Biochemist: The target is an ATP-cone domain-containing protein from Candidatus Curtissbacteria, possibly just one domain of it: MRLQVIKRDSSVEDFDQDKIARVVTAAGLKPSEGLDLAIRIGQWVQILEKSQITTYALREKIIEELQKVNPTVTQFYSQYEKQKDASS

The starting binder is a nanobody: QVQLVESGGGLVQAGGSLRLSCAASGRTSSIQLTGWFRQAPGKEREIVGAILGSGGFTYYADSVRGRVTISRDYAQNTVYLQMNSLKPEDTAVYYCAALVGYLSSGSLRPSSFDYWGQGTQVTVSS

Folding the sequences together gives this model.
Amino acid sequence: MRLQVIKRDSSVEDFDQDKIARVVTAAGLKPSEGLDLAIRIGQWVQILEKSQITTYALREKIIEELQKVNPTVTQFYSQYEKQKDASS
Amino acid sequence: QVQLVESGGGLVQAGGSLRLSCAASGRTSSIQLTGWFRQAPGKEREIVGAILGSGGFTYYADSVRGRVTISRDYAQNTVYLQMNSLKPEDTAVYYCAALVGYLSSGSLRPSSFDYWGQGTQVTVSS
Repeated sequence: MRLQVIKRDSSVEDFDQDKIARVVTAAGLKPSEGLDLAIRIGQWVQILEKSQITTYALREKIIEELQKVNPTVTQFYSQYEKQKDASS
Repeated sequence: QVQLVESGGGLVQAGGSLRLSCAASGRTSSIQLTGWFRQAPGKEREIVGAILGSGGFTYYADSVRGRVTISRDYAQNTVYLQMNSLKPEDTAVYYCAALVGYLSSGSLRPSSFDYWGQGTQVTVSS
């Protein structure tokens, strides 16, 4: 997995499937659901055949998959990601 | 193509510990998930736990009740199953398996895994 994620501040980090599993589980998914979602995101990334994506594109895909599993967790995840973007 | 070889099985007293190893070779970078399964005599093969192919995120079946830990050695392409507080009902053949395709419906069933090791026998005496 060699995909780079371009963050809002223009810094770059490697795509981290494990982090996705941890974050969505912390938002309320069961560990088995978090594992499954992380695998689905990794497989989607492979289909893209790109070297880079933005955090916005990654977040939108995570939200899309979360909505299929648990709408309440999706709201918590969205709020958490929105707060990370905000600087007040 | 992925090859998996389990090792570390054997006879152990109840209450004891055992560490199983799953050495992977071939296209190991294609592994999305490594799972540990077991099959006791007369029973269906069941999931024990799994570890994400890219990291340290793990899943454990309720039946093992916090008695197992799955870890990885990236340098050796090896996944471990540490089993503690072993009971006679843990007696089974233990298999490692690798998923390189899709995990259908979030199910961690044997049919979801593409490659399998030969199995290693664990026998827990009372």

Where do they meet?

Structural biologist: On a helical surface. Every structure and binding effect here is inferred by computation rather than observed. Numbering each chain sequentially, the binder's CDR2 loop lies against target Gln17, Asp18 and neighbouring residues, while CDR3 reaches Asp36 and Gln43. Leucines from all three binder loops meet target Leu35.

Biochemist: Does binding survive F57G intact?

Structural biologist: Binder Phe57 rests against target Ala21, Arg22, Pro31 and Leu35, its backbone hydrogen-bonding to Asp18. Predicted binding weakens sharply. No reliable pose emerges, probably because glycine leaves that largely nonpolar patch uncovered.

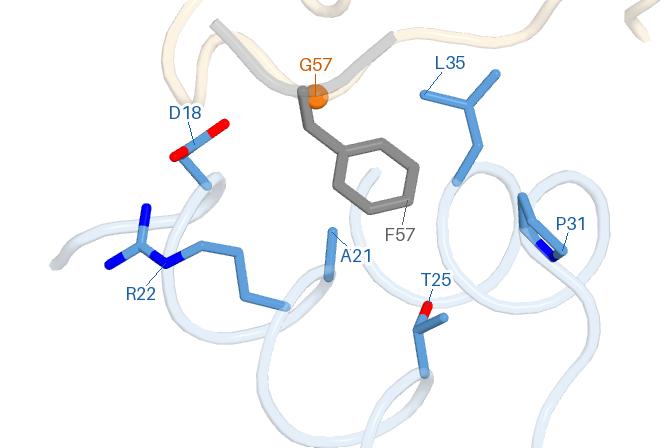
F57G overlaid on the earlier pose, with the old side chain gray, the new residue orange and target residues, including Ala21 and Leu35, blue. Here and below, any dashes link polar atoms that lie close in one sampled model; the text goes by what most predictions agree on, which may be fewer bonds.

Biochemist: Is S54R likely to strengthen binding?

Structural biologist: Binder Ser54, in CDR2, hydrogen-bonds to target Gln17. The swap is predicted to be neutral. Arginine only grazes Gln17, suggesting that bond matters little. The starting design remains our template, the best so far.

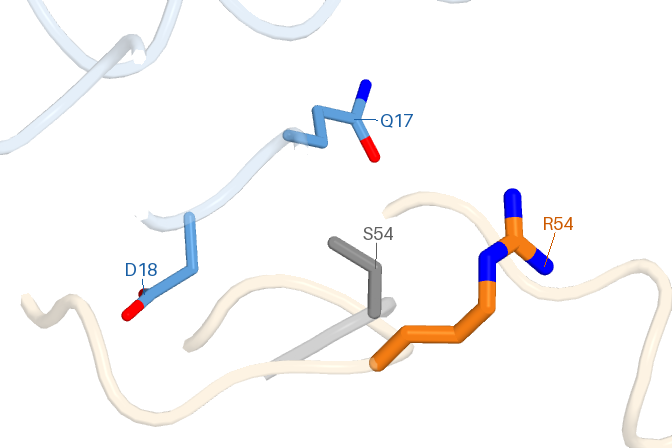
S54R beside target Gln17 and Asp18.

Biochemist: How does F57N affect recognition?

Structural biologist: This removes the ring lying against target Pro31 and Leu35, and modelled recognition suffers badly. There is no dependable pose; a small polar amide seems a poor substitute for a broad hydrophobic surface.

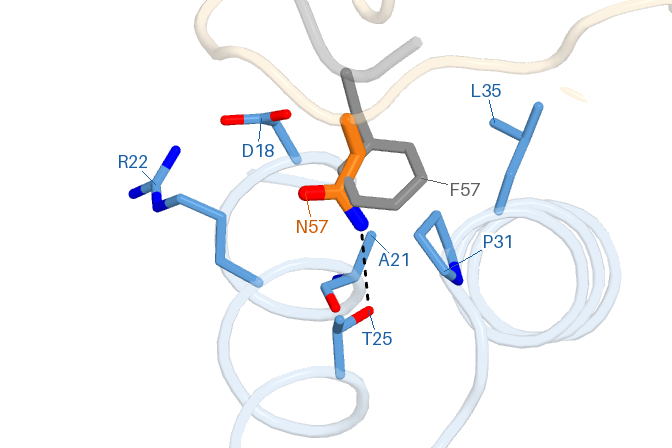
F57N near target Ala21, Arg22, Pro31 and Leu35.

Biochemist: Predict the consequence of L52Y for target engagement.

Structural biologist: Binder Leu52, in CDR2, nestles among target Gln17, Asp18, Leu35 and Ile39. I expect weaker engagement. The variant cannot be placed confidently, perhaps because tyrosine is too bulky there.

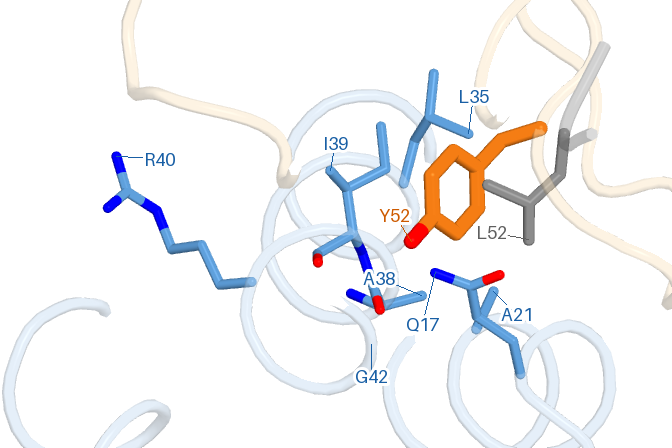
L52Y overlaid on the earlier pose, near target Gln17, Leu35 and Ile39.

Biochemist: Should S104W go into affinity maturation?

Structural biologist: Binder Ser104, in CDR3, has no lasting target contact. Yes, the swap boosts predicted binding and enters the template. Tryptophan lies against target Asp36 and Ile39 and hydrogen-bonds to Asp36. Its large ring and NH donor apparently outweigh the contacts lost between binder Tyr102 and target Gln43, and binder Leu103 and target Asp36.

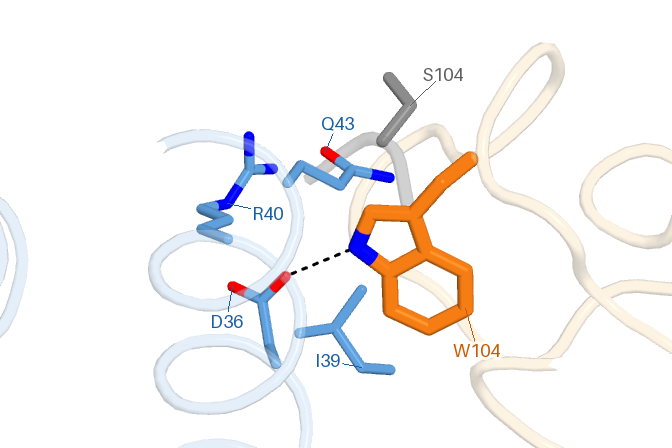
S104W near target Asp36, Ile39 and Gln43, with the old binder overlaid on the new pose.

Biochemist: Is S54T/W104S bad news for binding?

Structural biologist: Binder Ser54 now just brushes target Gln17 and Asp18, while Trp104 holds target Asp36 and Ile39. Yes, predicted binding falls. Neither replacement keeps a steady contact. Losing tryptophan is the likelier cause, given its earlier benefit, though threonine's effect isn't isolated.

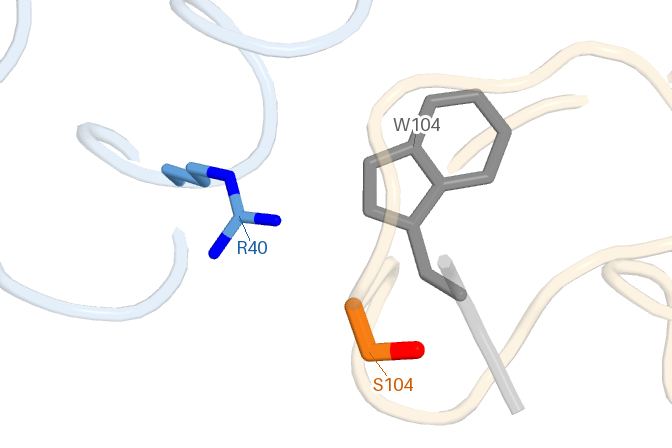
W104S near target Arg40, with the old binder overlaid on the new pose.

Biochemist: Does binding hold up with V100S?

Structural biologist: Binder Val100, in CDR3, makes no persistent target contact. Yes, computed binding is about the same, so the template stays. Serine doesn't engage either, which may explain the tolerance, although binder Tyr102 regains target Gln43.

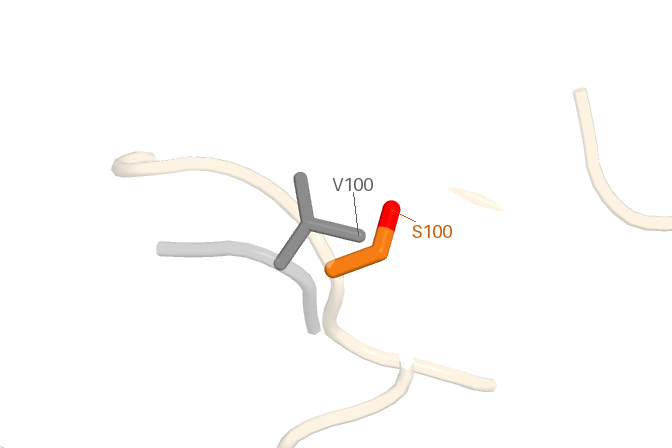
V100S, with no target residue close enough to draw.

Biochemist: Is A50F/Y59N likely to tighten binding?

Structural biologist: In CDR2, binder Ala50 skims target Leu35, and binder Tyr59 leans on target Pro31 and Ser32. No, predicted binding is far weaker, with no trustworthy pose. Phenylalanine might crowd the interface, or asparagine might cover too little; I can't separate them.

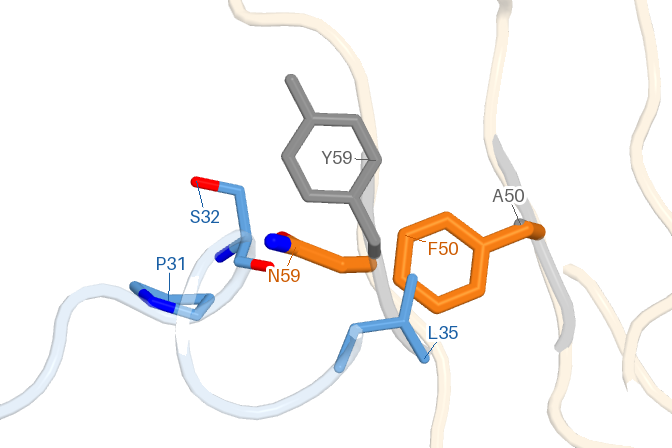
A50F/Y59N overlaid on the earlier pose, near target Pro31, Ser32 and Leu35.

Biochemist: Help me understand what L52M does to recognition.

Structural biologist: The template's Leu52 touches target Gln17, Asp18 and Leu35. Modelled recognition suffers greatly, and the pose becomes uncertain. Methionine is also hydrophobic, so leucine's compact, branched shape may be what matters.

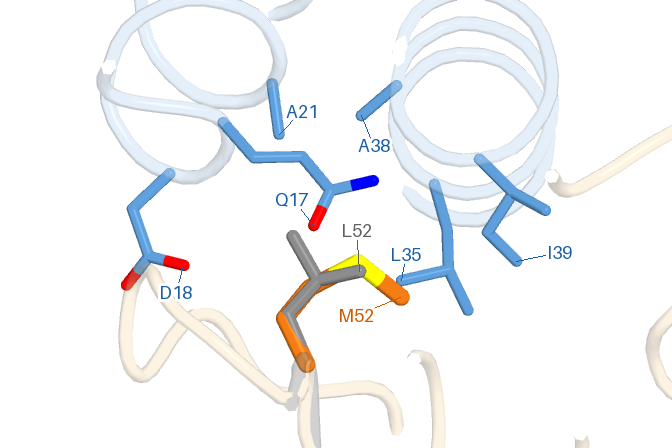
L52M overlaid on the earlier pose, near target Gln17, Asp18 and Leu35.

Biochemist: What would Y102L mean for engagement?

Structural biologist: Binder Tyr102, in CDR3, currently lacks a stable target partner. Engagement is predicted to strengthen, making this the template. Leucine contacts target Gln43 and Gln46, perhaps fitting their methylene groups better than the ring could. Binder Gln32 also meets Gln43, while binder Leu52 and Trp104 lose their packing against target Asp18 and Asp36, respectively.

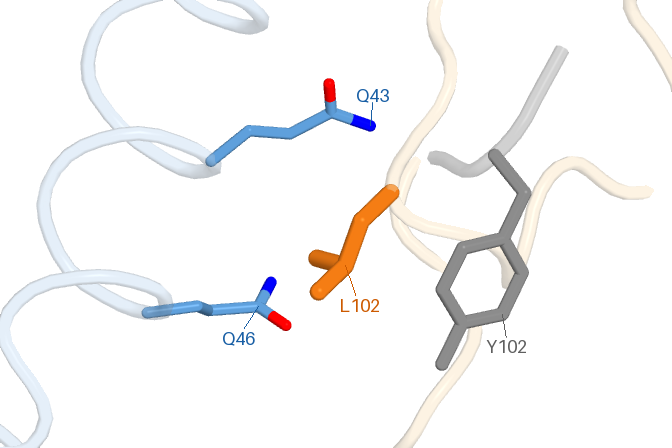
Y102L beside target Gln43 and Gln46.

Biochemist: Should Y59V/G101Y be carried forward?

Structural biologist: Binder Tyr59 contacts target Pro31 and Ser32, and binder Gly101's backbone hydrogen-bonds to target Gln43. Yes, computed binding improves, and both swaps join the template. Val59 meets target Pro31 and Leu35, a plausible hydrophobic match, while Tyr101 finds no steady partner. Binder Leu102 trades its packing for a backbone hydrogen bond to Gln43. Neither swap can take sole credit.

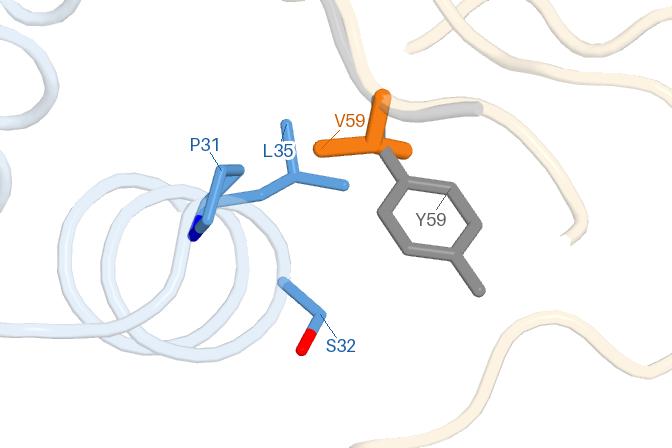
Y59V beside target Pro31, Ser32 and Leu35.

Biochemist: Is L52Y bad news on this template?

Structural biologist: Here binder Leu52 sits against target Gln17, Leu35 and Ile39. Yes, predicted binding drops steeply, without a convincing pose. The changes elsewhere apparently make no room for tyrosine.

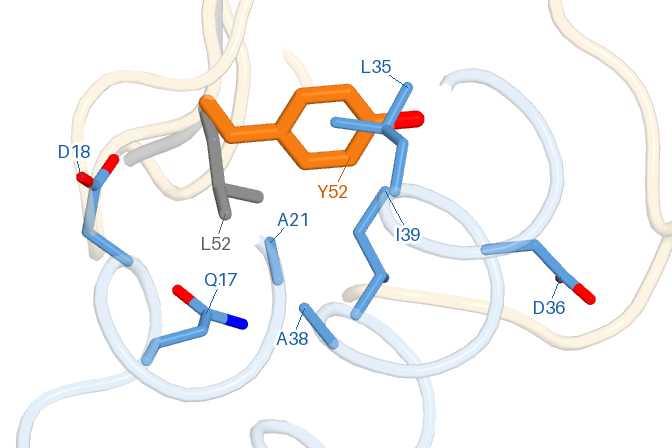
L52Y overlaid on the earlier pose, near target Gln17, Leu35 and Ile39.

Biochemist: Does binding come through L99S intact?

Structural biologist: Binder Leu99, in CDR3, only lightly touches target Ile39 and Gln43. No, predicted binding weakens. Serine makes no steady contact, and binder Gln32 and Leu102 both lose hold of Gln43. Leucine may brace those loops.

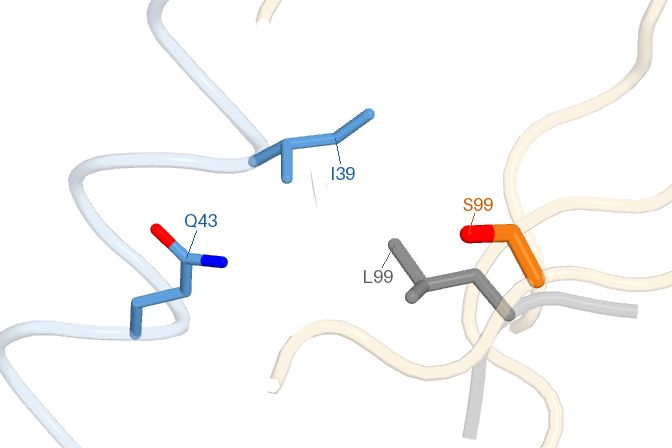
L99S near target Ile39 and Gln43.

Biochemist: Is F57N likely to strengthen binding now?

Structural biologist: Binder Phe57 has its original contacts plus target Thr25. No, I expect much weaker binding. Again no reliable pose emerges, suggesting the interface still depends on that ring.

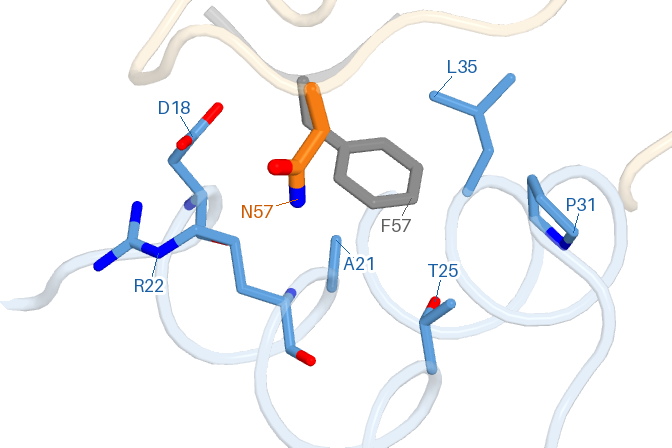
F57N overlaid on the earlier pose, near target Ala21, Thr25, Pro31 and Leu35.

Biochemist: How does recognition respond to Y101G/L108Y?

Structural biologist: In CDR3, binder Tyr101 has no regular target contact, while Leu108 touches target Leu35. Modelled recognition suffers severely. Yet Gly101 restores its backbone bond to target Gln43, Tyr108 keeps Leu35 and hydrogen-bonds to target Asp36, and binder Leu102 regains target Gln46. Meanwhile, binder Leu52 loses Leu35, and binder Trp104 loses a backbone bond to Gln43. Those losses may matter, but the contacts don't explain so large a drop or single out either swap.

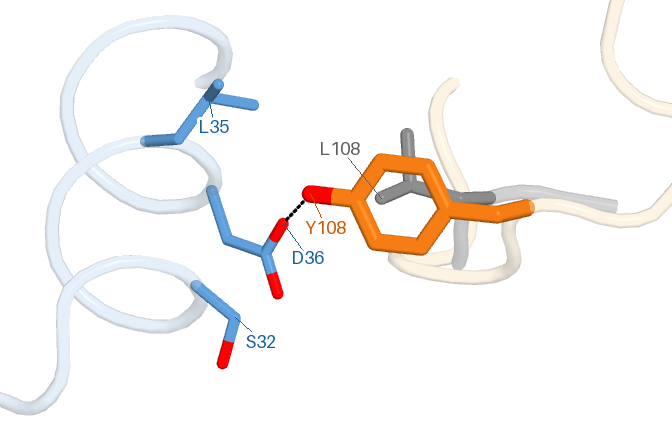
L108Y beside target Ser32, Leu35 and Asp36.

Biochemist: Predict how V59S affects engagement.

Structural biologist: Binder Val59 rests on target Pro31 and Leu35. I expect essentially no change, so the template stands. Serine keeps Pro31 and hydrogen-bonds to target Ser32's backbone, while binder Gly55's backbone bonds to target Asp18. These may offset losing Leu35.

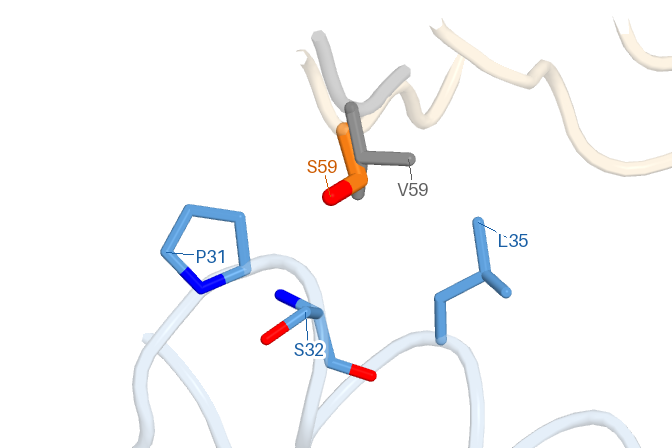
V59S beside target Pro31, Ser32 and Leu35.

Biochemist: Which design is best overall?

Structural biologist: The one carrying Y59V/G101Y/Y102L/S104W, with a confidently modelled interface and far better predicted binding than the start: QVQLVESGGGLVQAGGSLRLSCAASGRTSSIQLTGWFRQAPGKEREIVGAILGSGGFTVYADSVRGRVTISRDYAQNTVYLQMNSLKPEDTAVYYCAALVYLLWSGSLRPSSFDYWGQGTQVTVSS

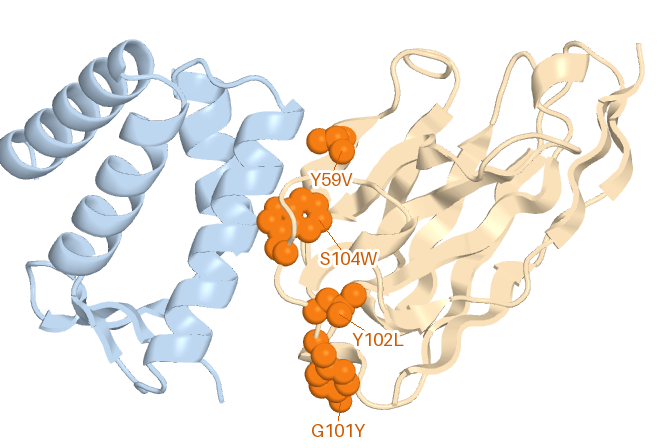
The final complex, with the target pale blue, the binder pale orange and side chains that differ from the start as orange spheres.

Biochemist: What does this target want from a binder?

Structural biologist: The predictions favor well-fitted hydrophobic cover around target Leu35 and Ile39: an aromatic ring at binder position 57 and leucine at 52, accompanied by Leu33 and Leu108. They favor tryptophan at 104, which pairs packing with a hydrogen bond to target Asp36, and leucines at 102 and 99. Hydrogen bonds flank that core, from the backbones of binder Gly56 and Phe57 to target Asp18, and from binder Gln32 and the backbones of Leu102 and Trp104 to target Gln43.

Binder positions 54 and 100 look more forgiving, and 59 accepts valine or serine. The predictions argue against glycine or asparagine at 57, tyrosine or methionine at 52, serine at 99, and the pairs A50F/Y59N and Y101G/L108Y. Preserving the core's fit appears to matter more than adding hydrogen bonds.